Substitutions in a minibinder against archaeal prefoldin subunit beta

The starting design is a 63-residue minibinder with a short strand and two helices. Its strand pairs with a strand of the target, archaeal prefoldin subunit beta, while its helices lie against the target's helices. All structures and binding outcomes here are predictions from modeled complexes, not measurements.

Target sequence: MNPGPCGITGEPMAQIDQLQLVVAEVQAARQQVSSVRAQVQELEGTIVAVESQPEDMALHRQMGGVLIEVADRAALLADLNETLASLKVHLERFSEREKQLIQTYDELKQSLQGAQE

Starting binder: MRRATYVYNESALRALRRALRALEEEEEDGEGESREEKEELIQSLIRGFRSFMSGFRRYAREE

Predicted starting complex, target first:
């Protein structure tokens, strides 16, 4: 039965373990932000490519092994733009979480260094 | 004379949008869900996006 963390009498090793746990969370958040940011950039380029295609270019929807011609690309572009907007919202949320984790790390690190000096 | 063709997988697009909606609903509820559940939703989003994009450009330059 281990004593819980205590601000005055807590073990220094337990506080260092908490710092290392926050570092792992920062690294995971950074990877998630990087992955979603790349997806946003890829989707933005795809939307531009579809918009810049000639009006007479055929667009097909794949359904299983069958291709069905889509007469109006506007519906696809609307779906892609809505998807992009949702991705951007989540990217902002992931980025804010990453920033908060980094700030938590910095504050915990400074608190531990100040207490030990 | 051939035309350039774009193809997209509608099932993959719908799956991607479903994953985004699930993330949005989780964030709105503000429940204390486990980190593993949040990470699984995010990985599903990343996978769904790659599946949709890999199928999207397959026939873009058939001329």
């Amino acid at each position: 039965m281990n004593p819980g963390p205590c601000g005055i009498t807590g073990e220094p090793m337990a506080q260092i373990d908490q710092l290392q746990l926050v570092v792992a969370e920062v690294q995971a958040a950074r990877q998630q932000v990087s992955s979603v940011r790349a997806q946003v950039q890829e989707l933005e380029g795809t939307i531009v490519a579809v918009e810049s295609q000639p009006e007479d270019m055929a667009l097909h929807r794949q359904m299983g092994g069958v291709l069905i011609e889509v007469a109006d690309r506007a519906a696809l572009l609307a779906d892609l733009n809505e998807t992009l907007a949702s991705l951007k919202v989540h990217l902002e949320r992931f980025s804010e979480r990453e920033k908060q984790l980094i700030q938590t790390y910095d504050e915990l690190k400074q608190s531990l260094q100040g207490a030990q000096e | 004379m051939r035309r350039a063709t774009y193809v997209y997988n509608e099932s993959a697009l719908r799956a991607l949008r479903r994953a985004l909606r699930a993330l949005e609903e989780e964030e709105e509820d503000g429940e204390g869900e486990s980190r593993e559940e949040k990470e699984e939703l995010i990985q599903s989003l990343i996978r769904g996006f790659r599946s949709f994009m890999s199928g999207f450009r397959r026939y873009a330059r058939e001329e």

The binder's Tyr6 and Tyr8 make the backbone hydrogen bonds between the strands. Its Leu20, Leu45 and Phe49 gather around the target's Leu87. Each trial is compared with the parent sequence, the best design so far.

Trial 1 changes alanine 15 to arginine, arginine 17 to lysine and serine 51 to aspartate. The predicted hold on the target is tighter. Lys17, on the binder's first helix, keeps the salt bridges to the target's Asp79 and Glu82 but gives up a hydrogen bond and some packing. Positions 15 and 51 make no steady contact before or after, so the contacts do not explain the gain. This becomes the parent sequence.

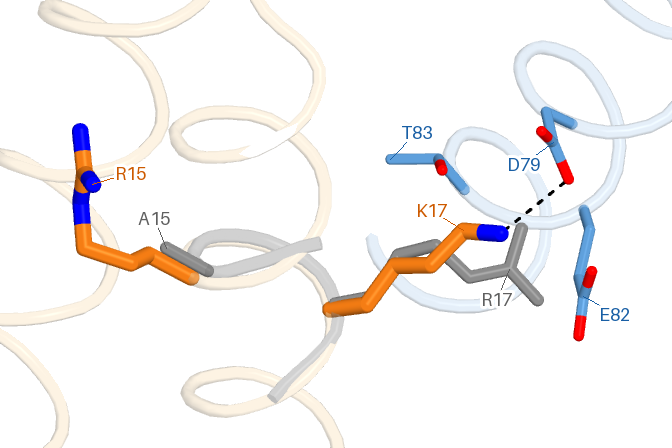
Arginine 17 to lysine and alanine 15 to arginine near the target's Asp79, Glu82 and Thr83, with old side chains gray, new ones orange and target residues blue. Throughout, dashed lines are the polar contacts of just the one model drawn; the text goes by what most predictions agree on, which may be fewer bonds.

In trial 2, following glutamate 27 to methionine, lysine 38 to leucine and leucine 45 to isoleucine, predicted binding is reduced. Met27 still lies against the target's Arg93, and Leu38 removes a positive charge near its Arg97. On the binder's second helix, Leu45 packs against the target's Leu87, whereas Ile45 only grazes it. Isoleucine's branch near the backbone may fit poorly here.

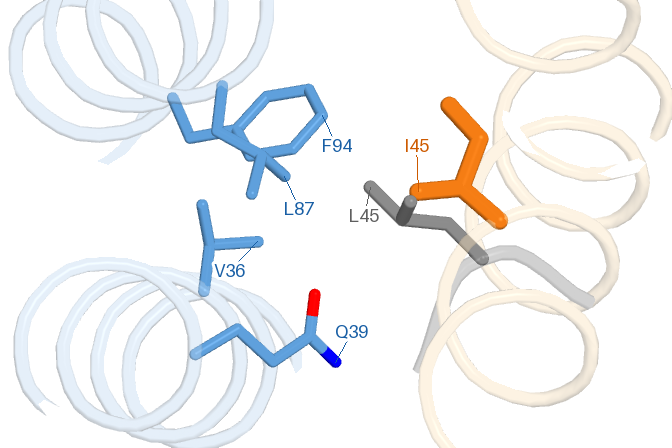
Leucine 45 to isoleucine beside the target's Val36, Gln39, Leu87 and Phe94.

Trial 3 combines valine 7 to isoleucine, leucine 45 to isoleucine and phenylalanine 49 to threonine, a set predicted to lower affinity. No reliable binding pose emerges. The binder's Val7 has little contact to lose, but its Phe49 spans the target's Gln39, Glu42, Leu43 and Leu87. Either helix substitution could disturb the packing around Leu87.

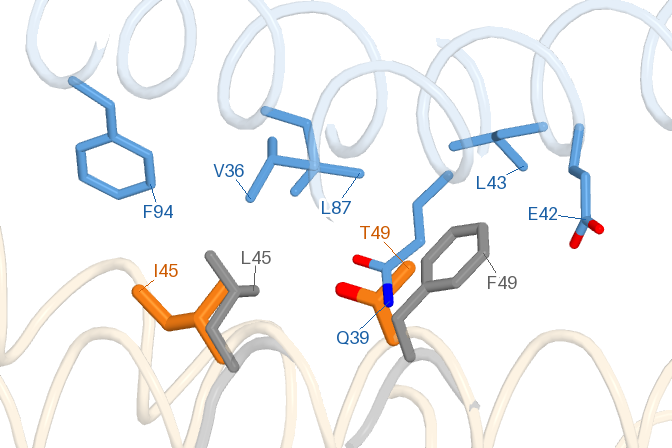
Phenylalanine 49 to threonine and leucine 45 to isoleucine near the target's Gln39, Leu43 and Leu87.

Carrying alanine 4 to leucine, asparagine 9 to serine and phenylalanine 49 to lysine, the trial 4 binder is expected to bind far more weakly than the parent sequence. Its placement is uncertain. In the parent, Ala4 makes a backbone hydrogen bond to the target's Ala58, and Asn9 hardly touches the target. Lys49 would bring a charge toward the target's Leu43 and Leu87, a plausible cost.

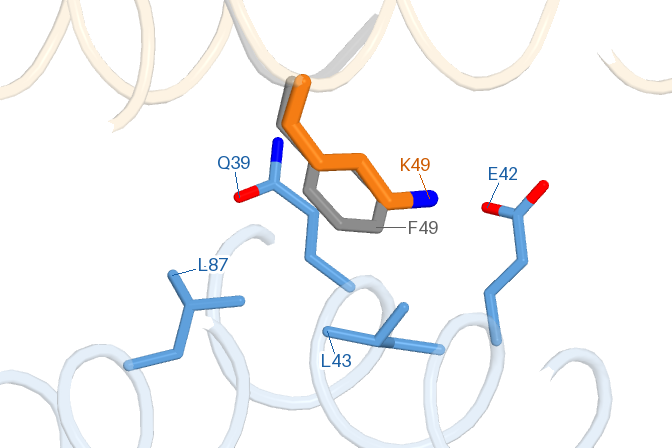
Phenylalanine 49 to lysine, overlaid on the parent's pose, with the target's Gln39, Glu42, Leu43 and Leu87.

Trial 5 changes methionine 1 to glutamine, glycine 48 to alanine and methionine 53 to leucine. The modeled hold is much tighter. The binder's position 53 shifts from the target's Glu42 and Thr46 to its Gln39, Glu42 and Leu43, and the binder's Leu13 and Ile46 gain hydrophobic contacts. Neither Gln1 nor Ala48 touches the target steadily, although alanine generally steadies a helix better than glycine. Better packing and a firmer helix may both contribute. All three substitutions enter the parent sequence.

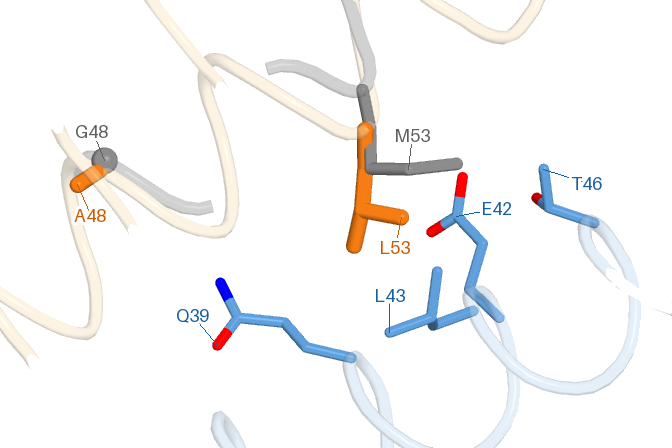
Methionine 53 to leucine and glycine 48 to alanine, with the target's Gln39, Glu42, Leu43 and Thr46.

After trial 6's tyrosine 6 to asparagine, glutamate 10 to valine, isoleucine 42 to tyrosine and leucine 53 to serine, predicted binding falls sharply. The binder's Asn6 keeps the strand pairing but loses the target's Val50 and Leu59, and Val10 loses a backbone hydrogen bond to the target's Gln62. The binder's Ser53 trades its packing for a hydrogen bond to the target's Glu42. Tyr42 adds hydrogen bonds too, but these new polar contacts apparently cannot cover the losses.

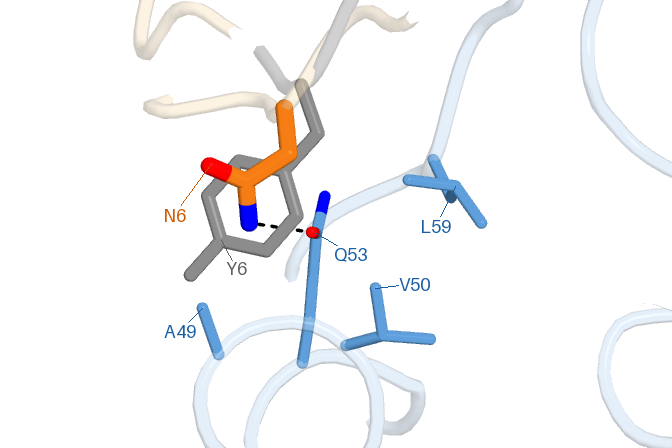
Tyrosine 6 to asparagine beside the target's Ala49, Val50, Gln53 and Leu59.

Trial 7, with leucine 13 to phenylalanine, glutamate 27 to arginine and leucine 53 to phenylalanine, is predicted to reduce affinity greatly. The binder's Phe13 adds contact with the target's Asp79, but Phe53 retains only the target's Glu42, suggesting that the ring cannot settle where leucine does. Arg27 sits against the target's Arg93, pairing two positive groups.

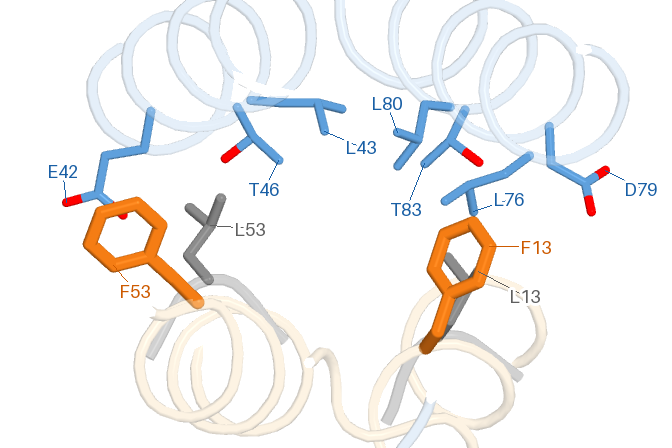
Leucine 53 to phenylalanine and leucine 13 to phenylalanine, with the target's Glu42, Leu43, Asp79 and Leu80.

With threonine 5 to glutamate, glutamate 39 to lysine and phenylalanine 49 to tryptophan, trial 8 gives a far weaker computed interaction than the parent sequence. The model finds no dependable pose. The binder's Glu39 forms a salt bridge with the target's Arg97, which lysine would repel, and tryptophan may be too bulky between the target's Leu43 and Leu87.

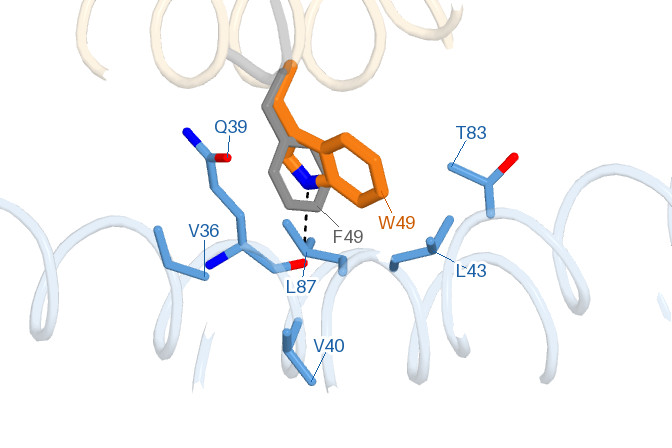
Phenylalanine 49 to tryptophan among the target's Gln39, Val40, Leu43 and Leu87.

Trial 9 changes tyrosine 8 to glutamate, glutamate 27 to histidine, isoleucine 46 to asparagine and leucine 53 to histidine. The predicted hold is far looser, with no convincing pose. Three packing residues turn polar at once: the binder's Tyr8 against the target's His60, Arg61 and Leu76, Ile46 against its Gln32, Ser35 and Val36, and Leu53 against its Leu43. Any could be responsible.

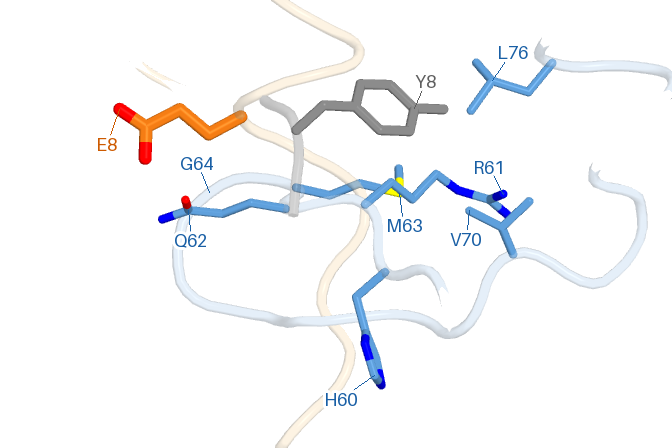
Tyrosine 8 to glutamate, overlaid on the parent's pose, near the target's His60, Arg61 and Leu76.

Following glutamate 10 to aspartate, leucine 20 to glutamine and isoleucine 46 to phenylalanine in trial 10, modeled binding is greatly reduced. The binder has no well-defined placement. Aspartate may be too short to copy Glu10's packing against the target's Arg61 and Met63. Gln20 offers an amide to the target's greasy Leu87, and Phe46 may crowd the target's helix.

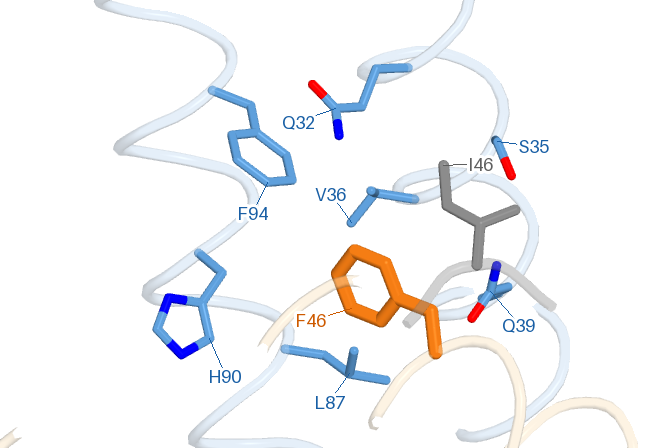
Isoleucine 46 to phenylalanine facing the target's Gln32, Ser35, Val36 and Gln39.

Trial 11 brings leucine 16 to glutamine, glutamate 24 to leucine and leucine 53 to lysine, together predicted to cut affinity severely. The pose is unresolved. The binder's Leu24 cannot make glutamate's side-chain hydrogen bond to the target's Ser86, while Gln16 and Lys53 put polar groups where leucines meet the target's Thr83 and Leu43.

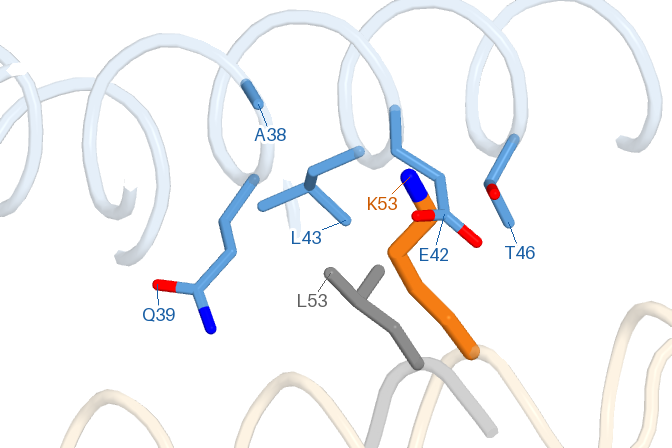
Leucine 53 to lysine, overlaid on the parent's pose, beside the target's Gln39, Glu42 and Leu43.

Carrying tyrosine 6 to leucine, asparagine 9 to aspartate and isoleucine 42 to alanine, the trial 12 binder is predicted to bind much more weakly than its parent. Its Leu6 loses a hydrogen bond to the target's Gln53 but preserves the packing and strand pairing, and Asp9 remains peripheral. Ala42 still touches the target's Phe94 but no longer reaches its Gln32, and the binder's Phe49 and Leu53 each lose a contact. The second helix may be less well seated.

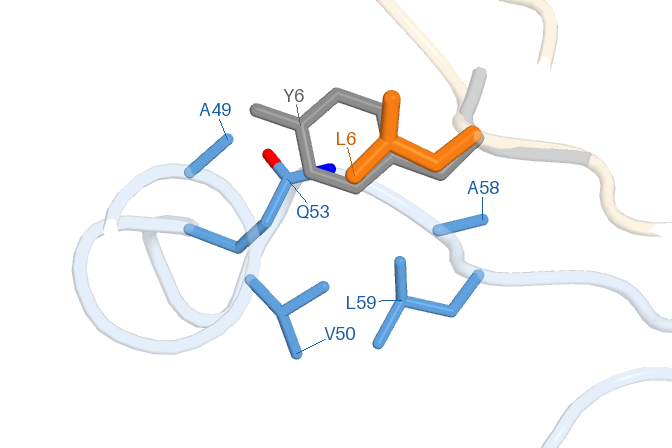
Tyrosine 6 to leucine beside the target's Val50, Gln53, Ala58 and Leu59.

Trial 13 changes alanine 4 to leucine, leucine 16 to asparagine and leucine 20 to histidine. The computed hold is much looser, and no trustworthy pose remains. The two original leucines face the target's Thr83, Leu87 and His90 from successive turns of the binder's first helix. Polar replacements probably suit that surface poorly, and asparagine is also a weak helix former.

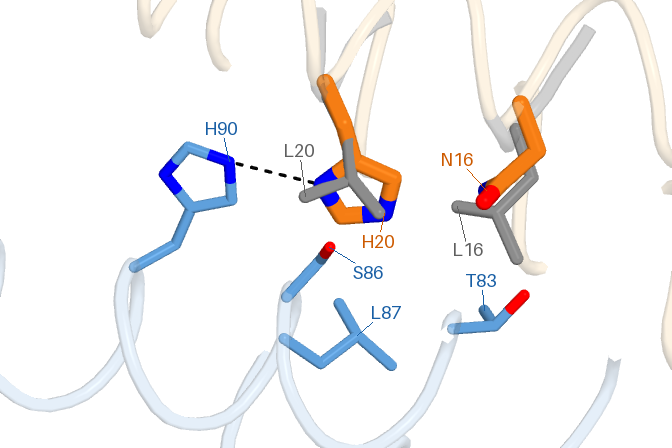
Leucine 20 to histidine and leucine 16 to asparagine, with the target's Thr83, Ser86, Leu87 and His90.

After tyrosine 8 to glutamine, leucine 20 to valine and leucine 23 to isoleucine in trial 14, predicted binding drops steeply. The model cannot place the binder with confidence. Glutamine lacks the ring that Tyr8 lays against the target's His60, Arg61 and Leu76, and the shorter Val20 may fall short of the target's Leu87 and His90.

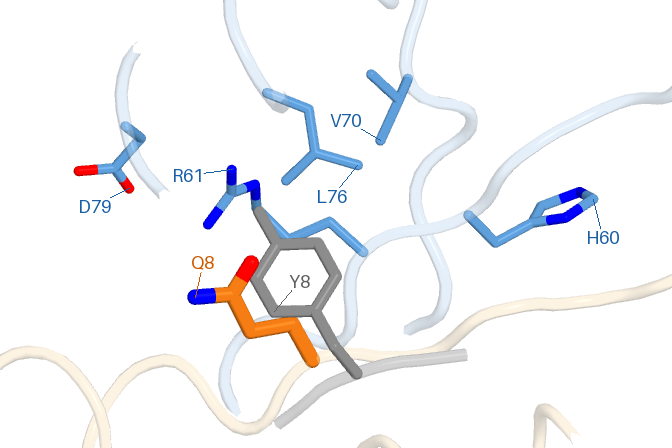
Tyrosine 8 to glutamine near the target's His60, Arg61 and Leu76.

Trial 15 combines leucine 16 to alanine, glutamate 39 to glutamine and leucine 45 to methionine, a set predicted to be roughly neutral for affinity. The binder's flexible Met45 preserves contact with the target's Leu87 and Phe94. Its Ala16 loses the target's Thr83, and its Gln39 keeps a hydrogen bond to the target's Gln32 but loses the Arg97 salt bridge. Neither lost contact appears essential. The parent sequence stays.

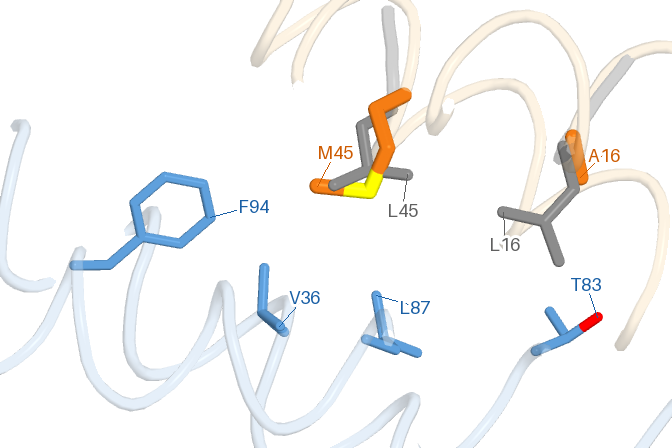
Leucine 45 to methionine and leucine 16 to alanine, with the target's Thr83, Leu87 and Phe94.

With arginine 3 to lysine, tyrosine 6 to histidine and isoleucine 42 to glutamate, trial 16 forms a weaker modeled interaction than the parent sequence. The binder's His6 keeps its hydrogen bonds and touches the target's Met57, but leaves its Val50 and Leu59. The binder's Glu42 takes over the hydrogen bond to the target's Gln32 while placing a charge against its Phe94, probably an unfavorable exchange.

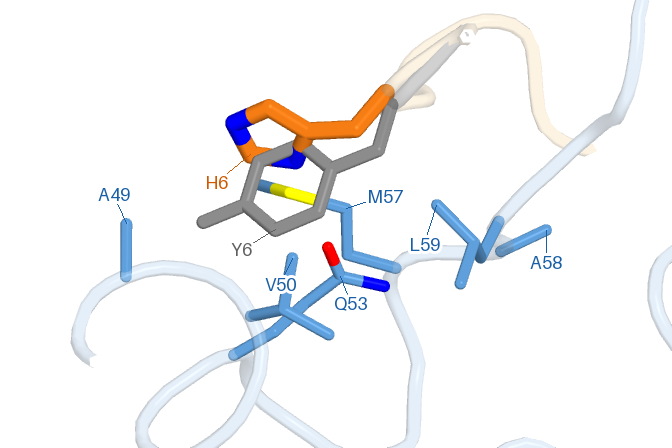
Tyrosine 6 to histidine near the target's Val50, Gln53, Met57 and Leu59.

Trial 17 changes glutamate 10 to aspartate, phenylalanine 49 to aspartate and tyrosine 59 to phenylalanine. The expected hold is far looser, without a reliable pose. The binder's Phe59 retains the ring that meets the target's Thr46 and Ala49. Asp49, however, would face the target's Val40, Leu43 and Leu87, where burying a charge is likely costly. The shortened side chain at position 10 may also matter.

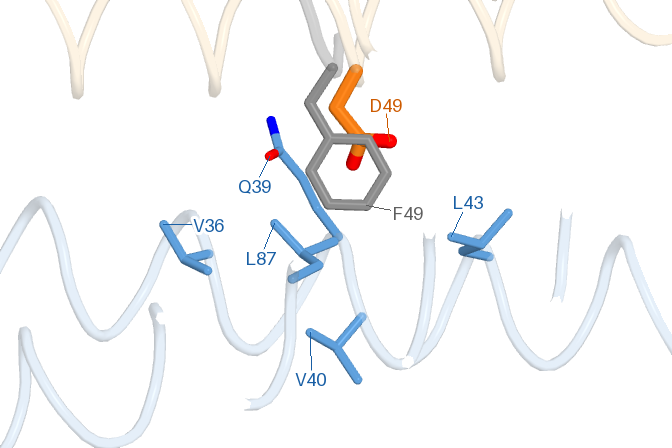
Phenylalanine 49 to aspartate among the target's Val40, Leu43 and Leu87.

Following tyrosine 6 to leucine, glutamate 27 to aspartate, phenylalanine 49 to glycine and phenylalanine 56 to isoleucine in trial 18, predicted binding is enhanced. The binder's Asp27 gains a salt bridge to the target's Arg93, and Lys17 and Leu20 gain packing. Yet Leu6 and Ile56 both lose the target's Val50, and Gly49 gives up nearly all of phenylalanine's contacts, so the contacts explain the gain only partly. Glycine may succeed by putting nothing ill-fitting against the target. The success of this set also points suspicion in trial 12 toward the substitutions accompanying Leu6. All four are kept.

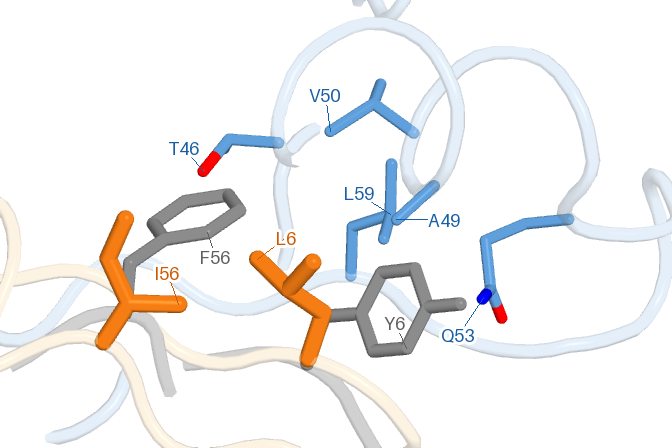
Tyrosine 6 to leucine and phenylalanine 56 to isoleucine, with the target's Thr46, Val50, Gln53 and Leu59.

The best design overall carries the substitutions of trials 1, 5 and 18. It has a confidently modeled interface and is predicted to bind far better than the starting design.

Final binder: QRRATLVYNESALRRLKRALRALEEEDEDGEGESREEKEELIQSLIRAGRDFLSGIRRYAREE

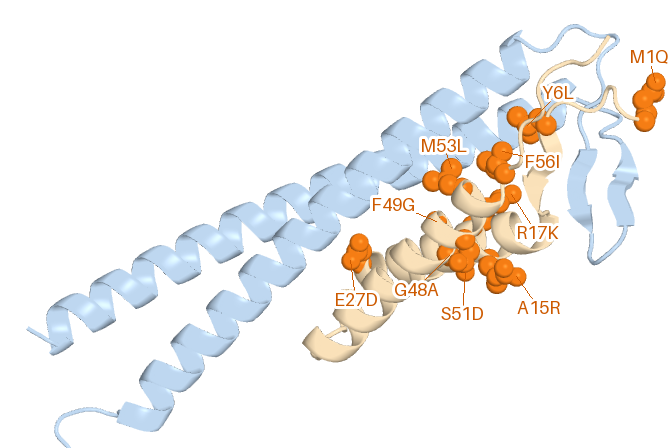
The final complex, with the target pale blue, the binder pale orange and side chains that differ from the start as orange spheres.

Because substitutions always come in groups, preferences at single positions are inferences. The predictions favor a binder strand paired with the target's His60 and Gln62, with leucine or tyrosine at binder position 6, tyrosine at 8 and glutamate at 10. They favor medium-sized hydrophobic side chains on the binder's helices: Leu20 and leucine or methionine at 45 against the target's Leu87, Ile42 against its Phe94, Ile46 against its Val36, and Leu53 against its Leu43. Complementary charges suit the edges, with the binder's Lys17 meeting the target's Asp79 and its Asp27 meeting Arg93.

Binder position 16 can shrink to alanine and 49 to glycine, at least in the combinations tried. The predictions disfavor threonine, tryptophan or a charge at 49, isoleucine at 45, polar residues at 16, 20, 42, 46 and 53, and bulky rings in place of the binder's Ile42, Ile46 or Leu53.